# Designing a minibinder for a DUF1027 domain

Target, a DUF1027 domain-containing protein from Mollicutes: MIEIGNKKFEIVKDYRDGFDEEVFTKKYTGTLDKYNVIVGDISSNLLRLKGFTTKGNKRSSKHVNAIPDYLNEACNYNCPYFIVKRVSD

Starting binder, 72 residues: GPPLTAEQAIARLRSLEKKINAAIDKGDEDRSDDLLQYFVDVAVDYLDDKKYEKAKPVIEKLVARAEKKADQ

This is the structural model for those sequences.
């Protein structure tokens, strides 16, 4: 269970120990509040965060269905990554 | 990519700020969100603590502007 303020997250996937709570918390901003799934990848030894949603247009690049394609592009050499989901308060 | 020097990181952040504000002004929420996350990545990854403390209020202001525009 990860907490940022009143927001709670569960780790759904943590490939090659990519998750670091301190860096995740430091890089999380309010612009991610509208997403309920967050993907982190370490493709250049540096964490990037990207928000996705389970709602709306399933063909949108922001829908969770786009995560595999995103990771294929972002994690060129099988890089560490993680997926967290926001859980209900 | 290759590591940025502190000077290169600051230059990147200034350029990103302009692009973020332009994306906000156009209402391009997906672009401004992505650029904001990149701004945070550069600030966290390449600035020492003293410079990062100066970047934090810039991040907060940009996030607030983006949220205000999205509510319109």
């Amino acid at each position: 269970m990860i907490e940022i303020g009143n927001k709670k997250f569960e780790i759904v996937k943590d490939y090659r120990d990519g998750f670091d709570e301190e860096v995740f918390t430091k890089k999380y901003t309010g612009t991610l509040d509208k997403y309920n799934v967050i993907v982190g990848d370490i493709s250049s030894n540096l964490l990037r965060l990207k928000g996705f949603t389970t709602k709306g247009n399933k063909r949108s690049s922001k829908h969770v269905n786009a995560i595999p394609d995103y990771l294929n592009e972002a994690c060129n050499y099988n890089c560490p990554y993680f997926i967290v989901k926001r859980v209900s308060d | 990519g290759p590591p940025l020097t502190a000077e290169q990181a600051i230059a990147r952040l200034r350029s990103l700020e302009k692009k973020i504000n332009a994306a906000i002004d156009k209402g391009d929420e997906d672009r401004s969100d992505d650029l904001l996350q990149y701004f945070v990545d550069v600030a966290v990854d390449y600035l020492d603590d003293k410079k990062y403390e100066k970047a934090k209020p810039v991040i907060e202001k940009l996030v607030a502007r983006a949220e205000k525009k999205a509510d319109q």

The target's site includes helical K26, K27, T31 and L32, a strand from L46 to K50, and loop residues such as T29, K34, Y35 and K62. The binder meets it mainly with helix 2.

All structures and binding effects here come from computation, not measurement. Each trial swaps binder residues in the reference, the best design so far.

## The later turns of helix 2

What does D41Q do to the starting design?

Predicted affinity decreases sharply. Aspartate forms a salt bridge with target K27, whereas neutral glutamine only rests against K27 and R48. Binder Q37 also loses its hydrogen bond to the target's K27 backbone, so both charge and local fit may be involved.

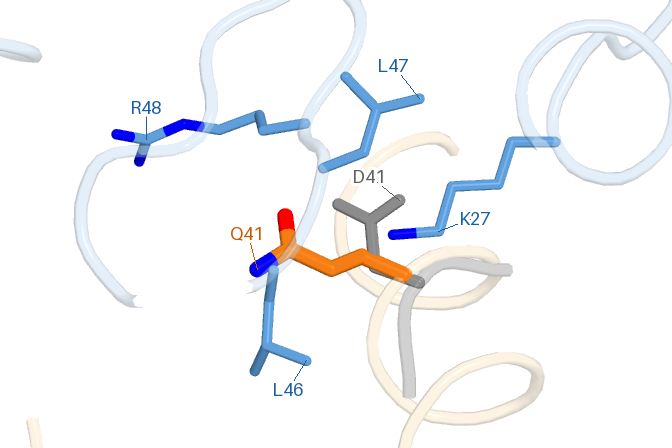
D41Q near target K27, L46, L47 and R48, with the old side chain gray, the new one orange and target residues blue. Here and below, any dashes link polar atoms that lie close in one sampled model; the text goes by what most predictions agree on, which may be fewer bonds.

How does V40I fare, one residue earlier?

It is predicted to diminish binding. Both side chains lie against target K27 and T29, so the contacts leave the cost of the extra carbon unexplained.

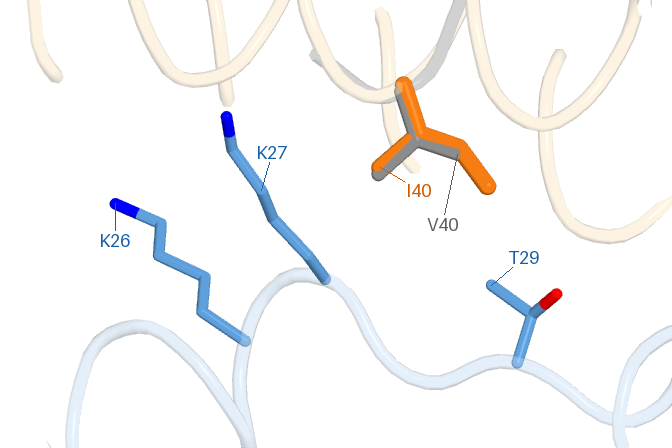
V40I beside target K26, K27 and T29.

What about V44Q, a turn further on?

The predicted effect is strongly negative. Valine nestles against target K26 and K27, and with glutamine no reliable binding arrangement emerges. Lysine's stem is hydrocarbon, which may suit a compact nonpolar neighbor better than a long amide.

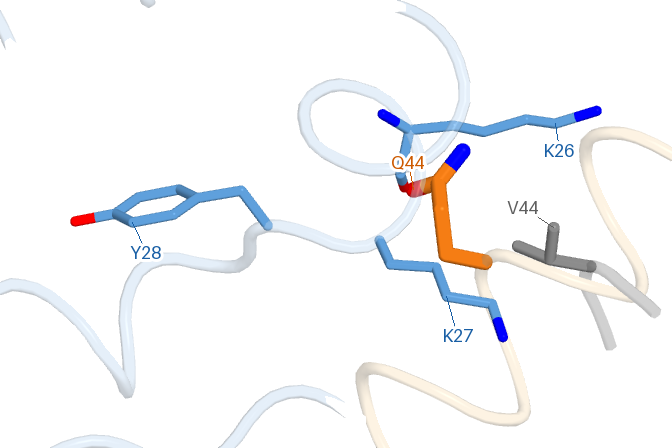
V44Q laid onto the earlier design's pose, with target K26, K27 and Y28.

## Along helix 2 and across to helix 3

What happens when D33R and Q37K in helix 2 join E67W in helix 3?

Predicted binding is far weaker. In the reference, binder D33 pairs with target K34 and hydrogen-bonds to Y35, binder Q37 bonds to the target's K27 backbone, and binder E67 sits near the target's like-charged D33. The variant's placement is uncertain. Added positive charge facing a lysine-rich site is a plausible cause, but no single swap can be blamed.

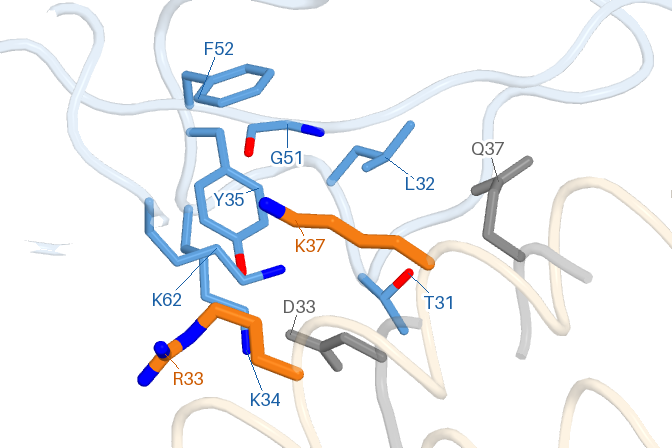
Q37K and D33R laid onto the earlier design's pose, near target T31, L32, K34, Y35 and K62.

How does the complex respond to V44D?

The swap is predicted to destabilize it severely, leaving no dependable pose. An acid might seem a natural partner for target K26 and K27, yet both polar replacements fare badly here. Valine's nonpolar contact probably matters more than charge pairing.

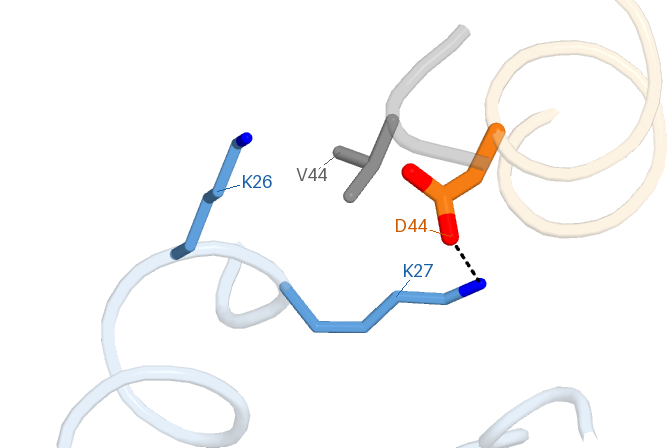
V44D beside target K26 and K27.

What comes of combining D33Q, V40Y and E67G?

Predicted affinity drops steeply, and the binder cannot be placed with confidence. Glutamine gives up the charge that pairs with target K34, tyrosine brings bulk where valine meets target K27 and T29, and glycine tends to loosen helices. Any of these could contribute.

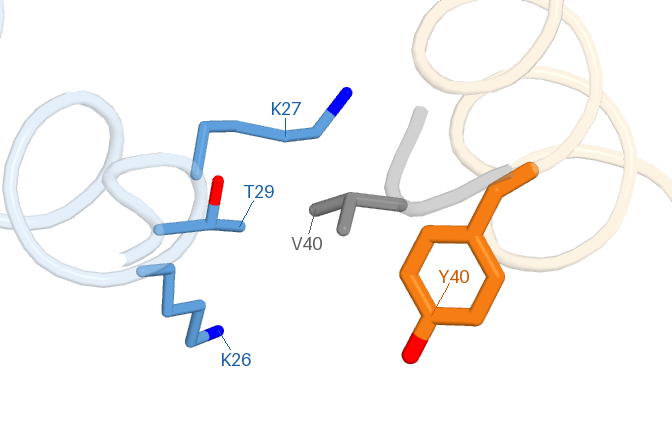
V40Y beside target K26, K27 and T29.

Does L36V in helix 2 make a difference?

It is predicted to boost binding, and the variant becomes the reference. Leucine only grazes target T31, while the shorter valine sits against it. Binder Y38 now meets target L46, and binder D41 exchanges its salt bridge with target K27 for a backbone hydrogen bond and adds contact with L47. The smaller side chain may let the helix settle differently.

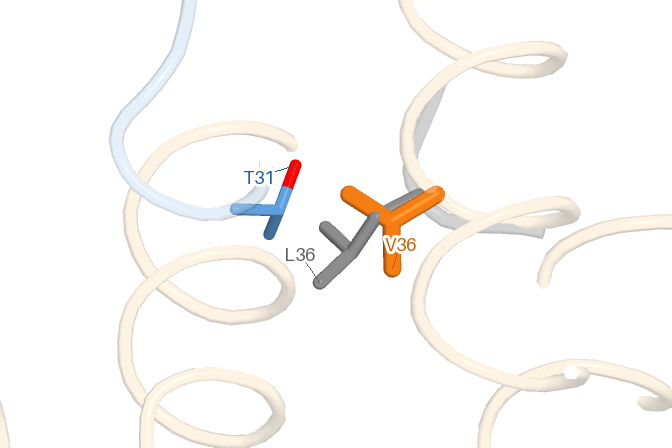
L36V beside target T31.

## Helix 1

What is the effect of I24V?

Predicted binding is essentially unchanged, so I24 stays. Neither side chain keeps up contact with the target, which probably explains why losing a carbon matters little.

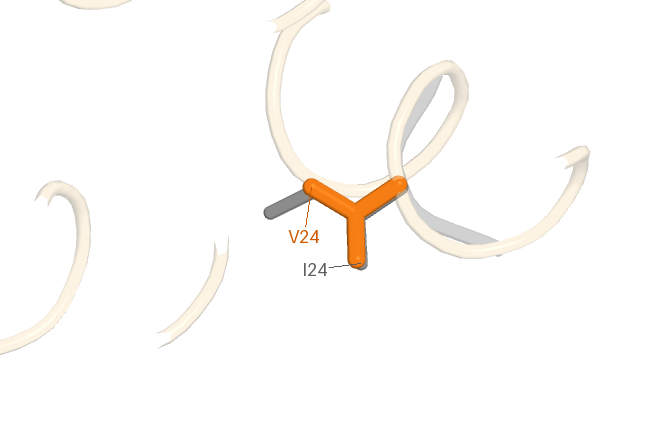
I24V, with no target residue close enough to be drawn.

## Helix 2 facing the target's strand

Where does Q37D leave the design?

Predicted affinity decreases. Glutamine hydrogen-bonds to the target's K27 backbone and touches L32 and L49, while aspartate bonds to T31 instead. Binder D41 regains its salt bridge with target K27 but loses the backbone bond. Glutamine's reach and donor group seem more useful here than another negative charge.

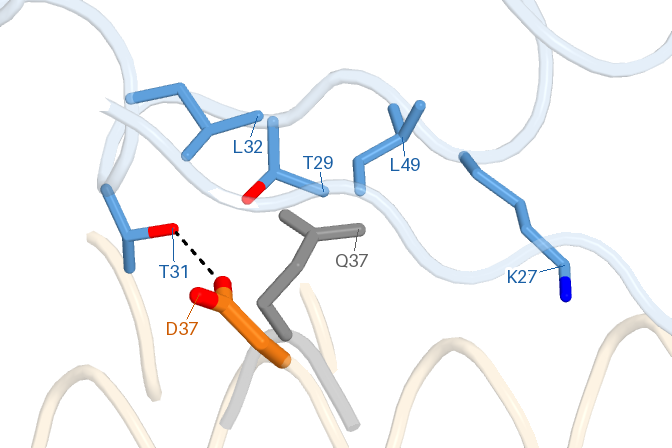
Q37D among target K27, T29, T31, L32 and L49.

What follows from the charge reversal D45K?

Predicted binding becomes much weaker. Aspartate makes a salt bridge with target K27 and a hydrogen bond to the L47 backbone. Lysine keeps contact with target L46 but bonds to the N45 backbone instead. Replacing attraction to K27 with a like charge is the likely cost.

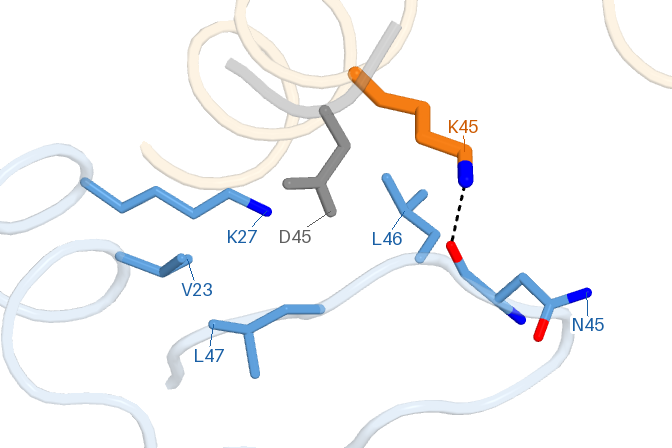
D45K with target V23, K27, N45, L46 and L47.

And D41E, which keeps the charge?

The predicted effect is negative. Glutamate retains the hydrogen bond to the target's L49 backbone, but loses aspartate's backbone bond with K27 and its contact with L47. Binder Y38 and V42 also come away from target L46. Length therefore appears to matter, as it may have with glutamine.

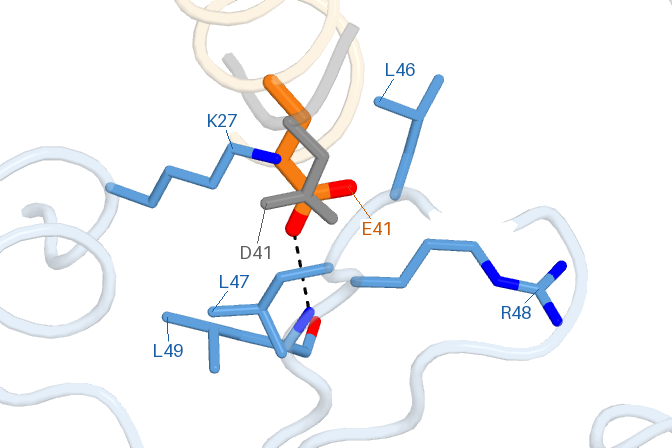
D41E near target K27 and strand residues L46 to L49.

## Positions 40 and 41, and beyond helix 2

How does V40D turn out?

It is predicted to diminish binding greatly, and no trustworthy pose is found. Valine covers target K27 and T29, and a carboxylate there might shed water without finding a compensating partner.

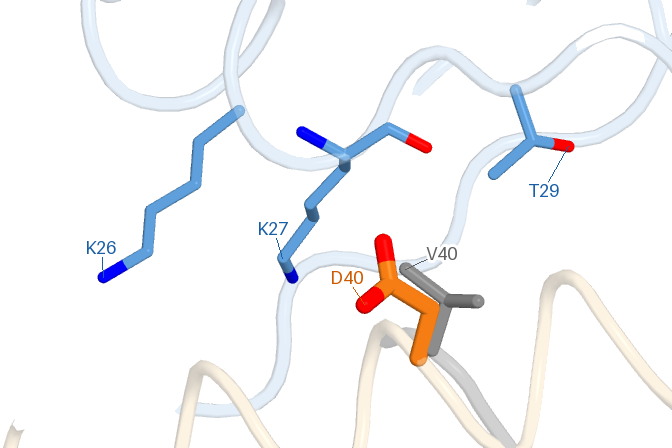
V40D laid onto the earlier design's pose, with target K26, K27 and T29.

What about V40H together with K51N in a loop and E67K?

The trio is predicted to stabilize the complex, and all three are carried forward. Histidine keeps valine's contacts with target K27 and T29 and adds a hydrogen bond to the K27 backbone. Binder K67 turns a like-charge encounter with target D33 into a salt bridge, and binder Q37 gains hydrogen bonds to target T29. Position 51 has no lasting target contact before or after. Which swap deserves the credit is unresolved.

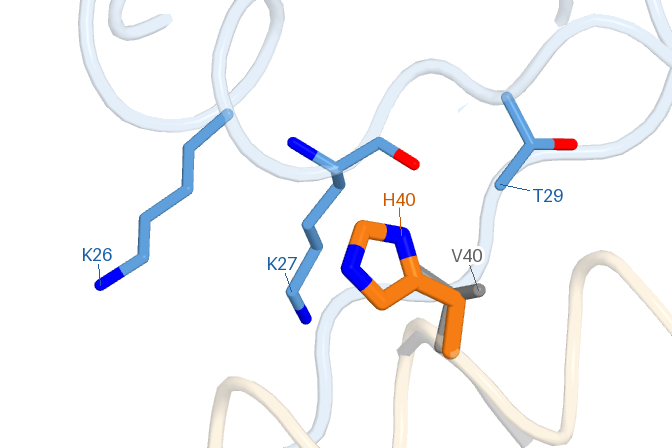
V40H beside target K26, K27 and T29.

What does D41Y do to this reference?

Predicted affinity falls a long way, with no credible placement for the binder. Aspartate fits among target K27, L47 and R48 and bonds to the L49 backbone. A large ring probably cannot share that space, in keeping with the other longer side chains tried here.

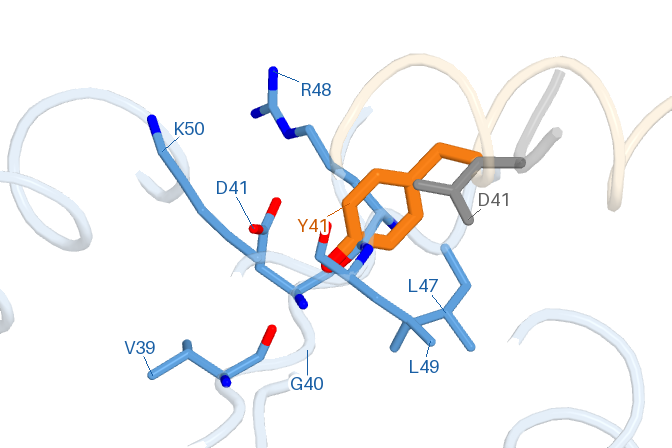
D41Y laid onto the earlier design's pose, near target V39, G40, D41 and L47 to K50.

## Helix 3 and the ends of helix 2

What changes with A55H in helix 3?

Predicted binding is stronger, making this the new reference. Neither residue steadily touches the target, so any influence is presumably indirect. Binder D30 takes over from binder E29 in pairing with target K34, binder D48 pairs with target K26, and binder H40 bonds to that lysine's backbone. Binder D33 loses contact with target Y35.

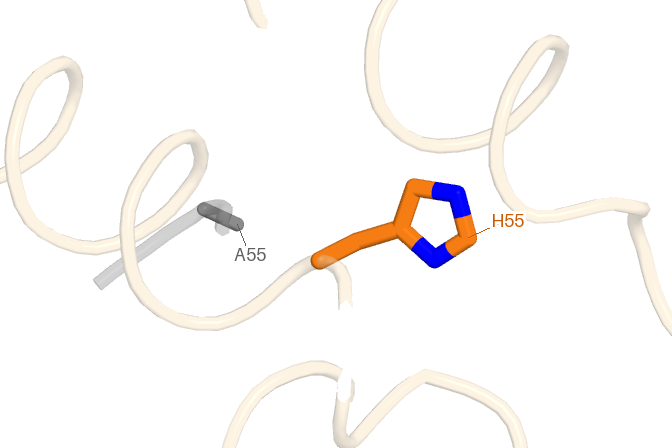
A55H, with the old binder laid onto the new pose and no target residue close enough to be drawn.

How do D30S, D33E and D48Q fare together?

They are predicted to destabilize the complex heavily, and the pose becomes uncertain. The swaps remove two acids and lengthen a third, where binder D30 and D33 pair with target K34 and binder D48 with target K26. Disrupted salt bridges are a reasonable explanation, though each swap's share is unknown.

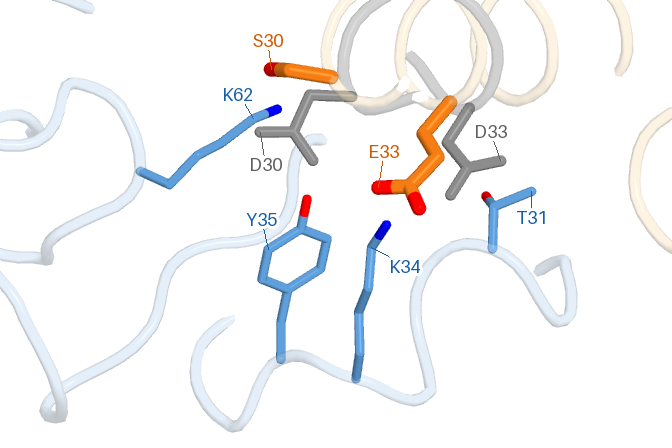
D30S and D33E laid onto the earlier design's pose, near target T31, K34, Y35 and K62.

## What this target wants

The best design carries L36V, V40H, K51N, A55H and E67K. It has a confidently modelled interface and far stronger predicted binding than the start.

Final binder: GPPLTAEQAIARLRSLEKKINAAIDKGDEDRSDDLVQYFHDVAVDYLDDKNYEKHKPVIEKLVARAKKKADQ

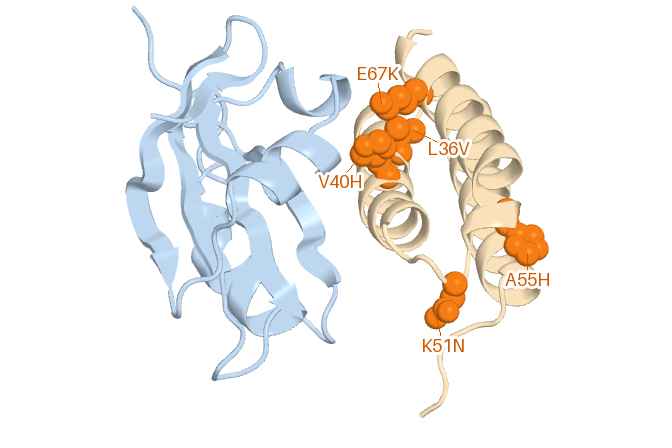
The final complex, with the target pale blue, the binder pale orange and side chains that differ from the start as orange spheres.

The predictions favor a helix with acids placed to meet the target's lysines: binder D30 and D33 for K34, binder D34 for K50 and K62, binder D45 for K27, and binder D48 for K26. Of these, only D45 is tested alone.

Between those acids, shape appears to matter as well. The predictions favor a short aspartate at binder position 41, a glutamine at 37 that reaches the target's backbone, and compact valines at 36 and 44, against target T31 and the K26–K27 pair respectively. Binder Y38 and V42 cover target L46. Histidine at binder position 40 combines packing with hydrogen bonding, though it is supported only alongside N51 and K67, and H55 seems to help indirectly.

The predictions argue against longer side chains at binder position 41, glutamine or aspartate at 44, isoleucine at 40 and lysine at 45. They also discourage adding acids just because lysines are near: aspartate at 37, 40 or 44 lowers predicted affinity each time.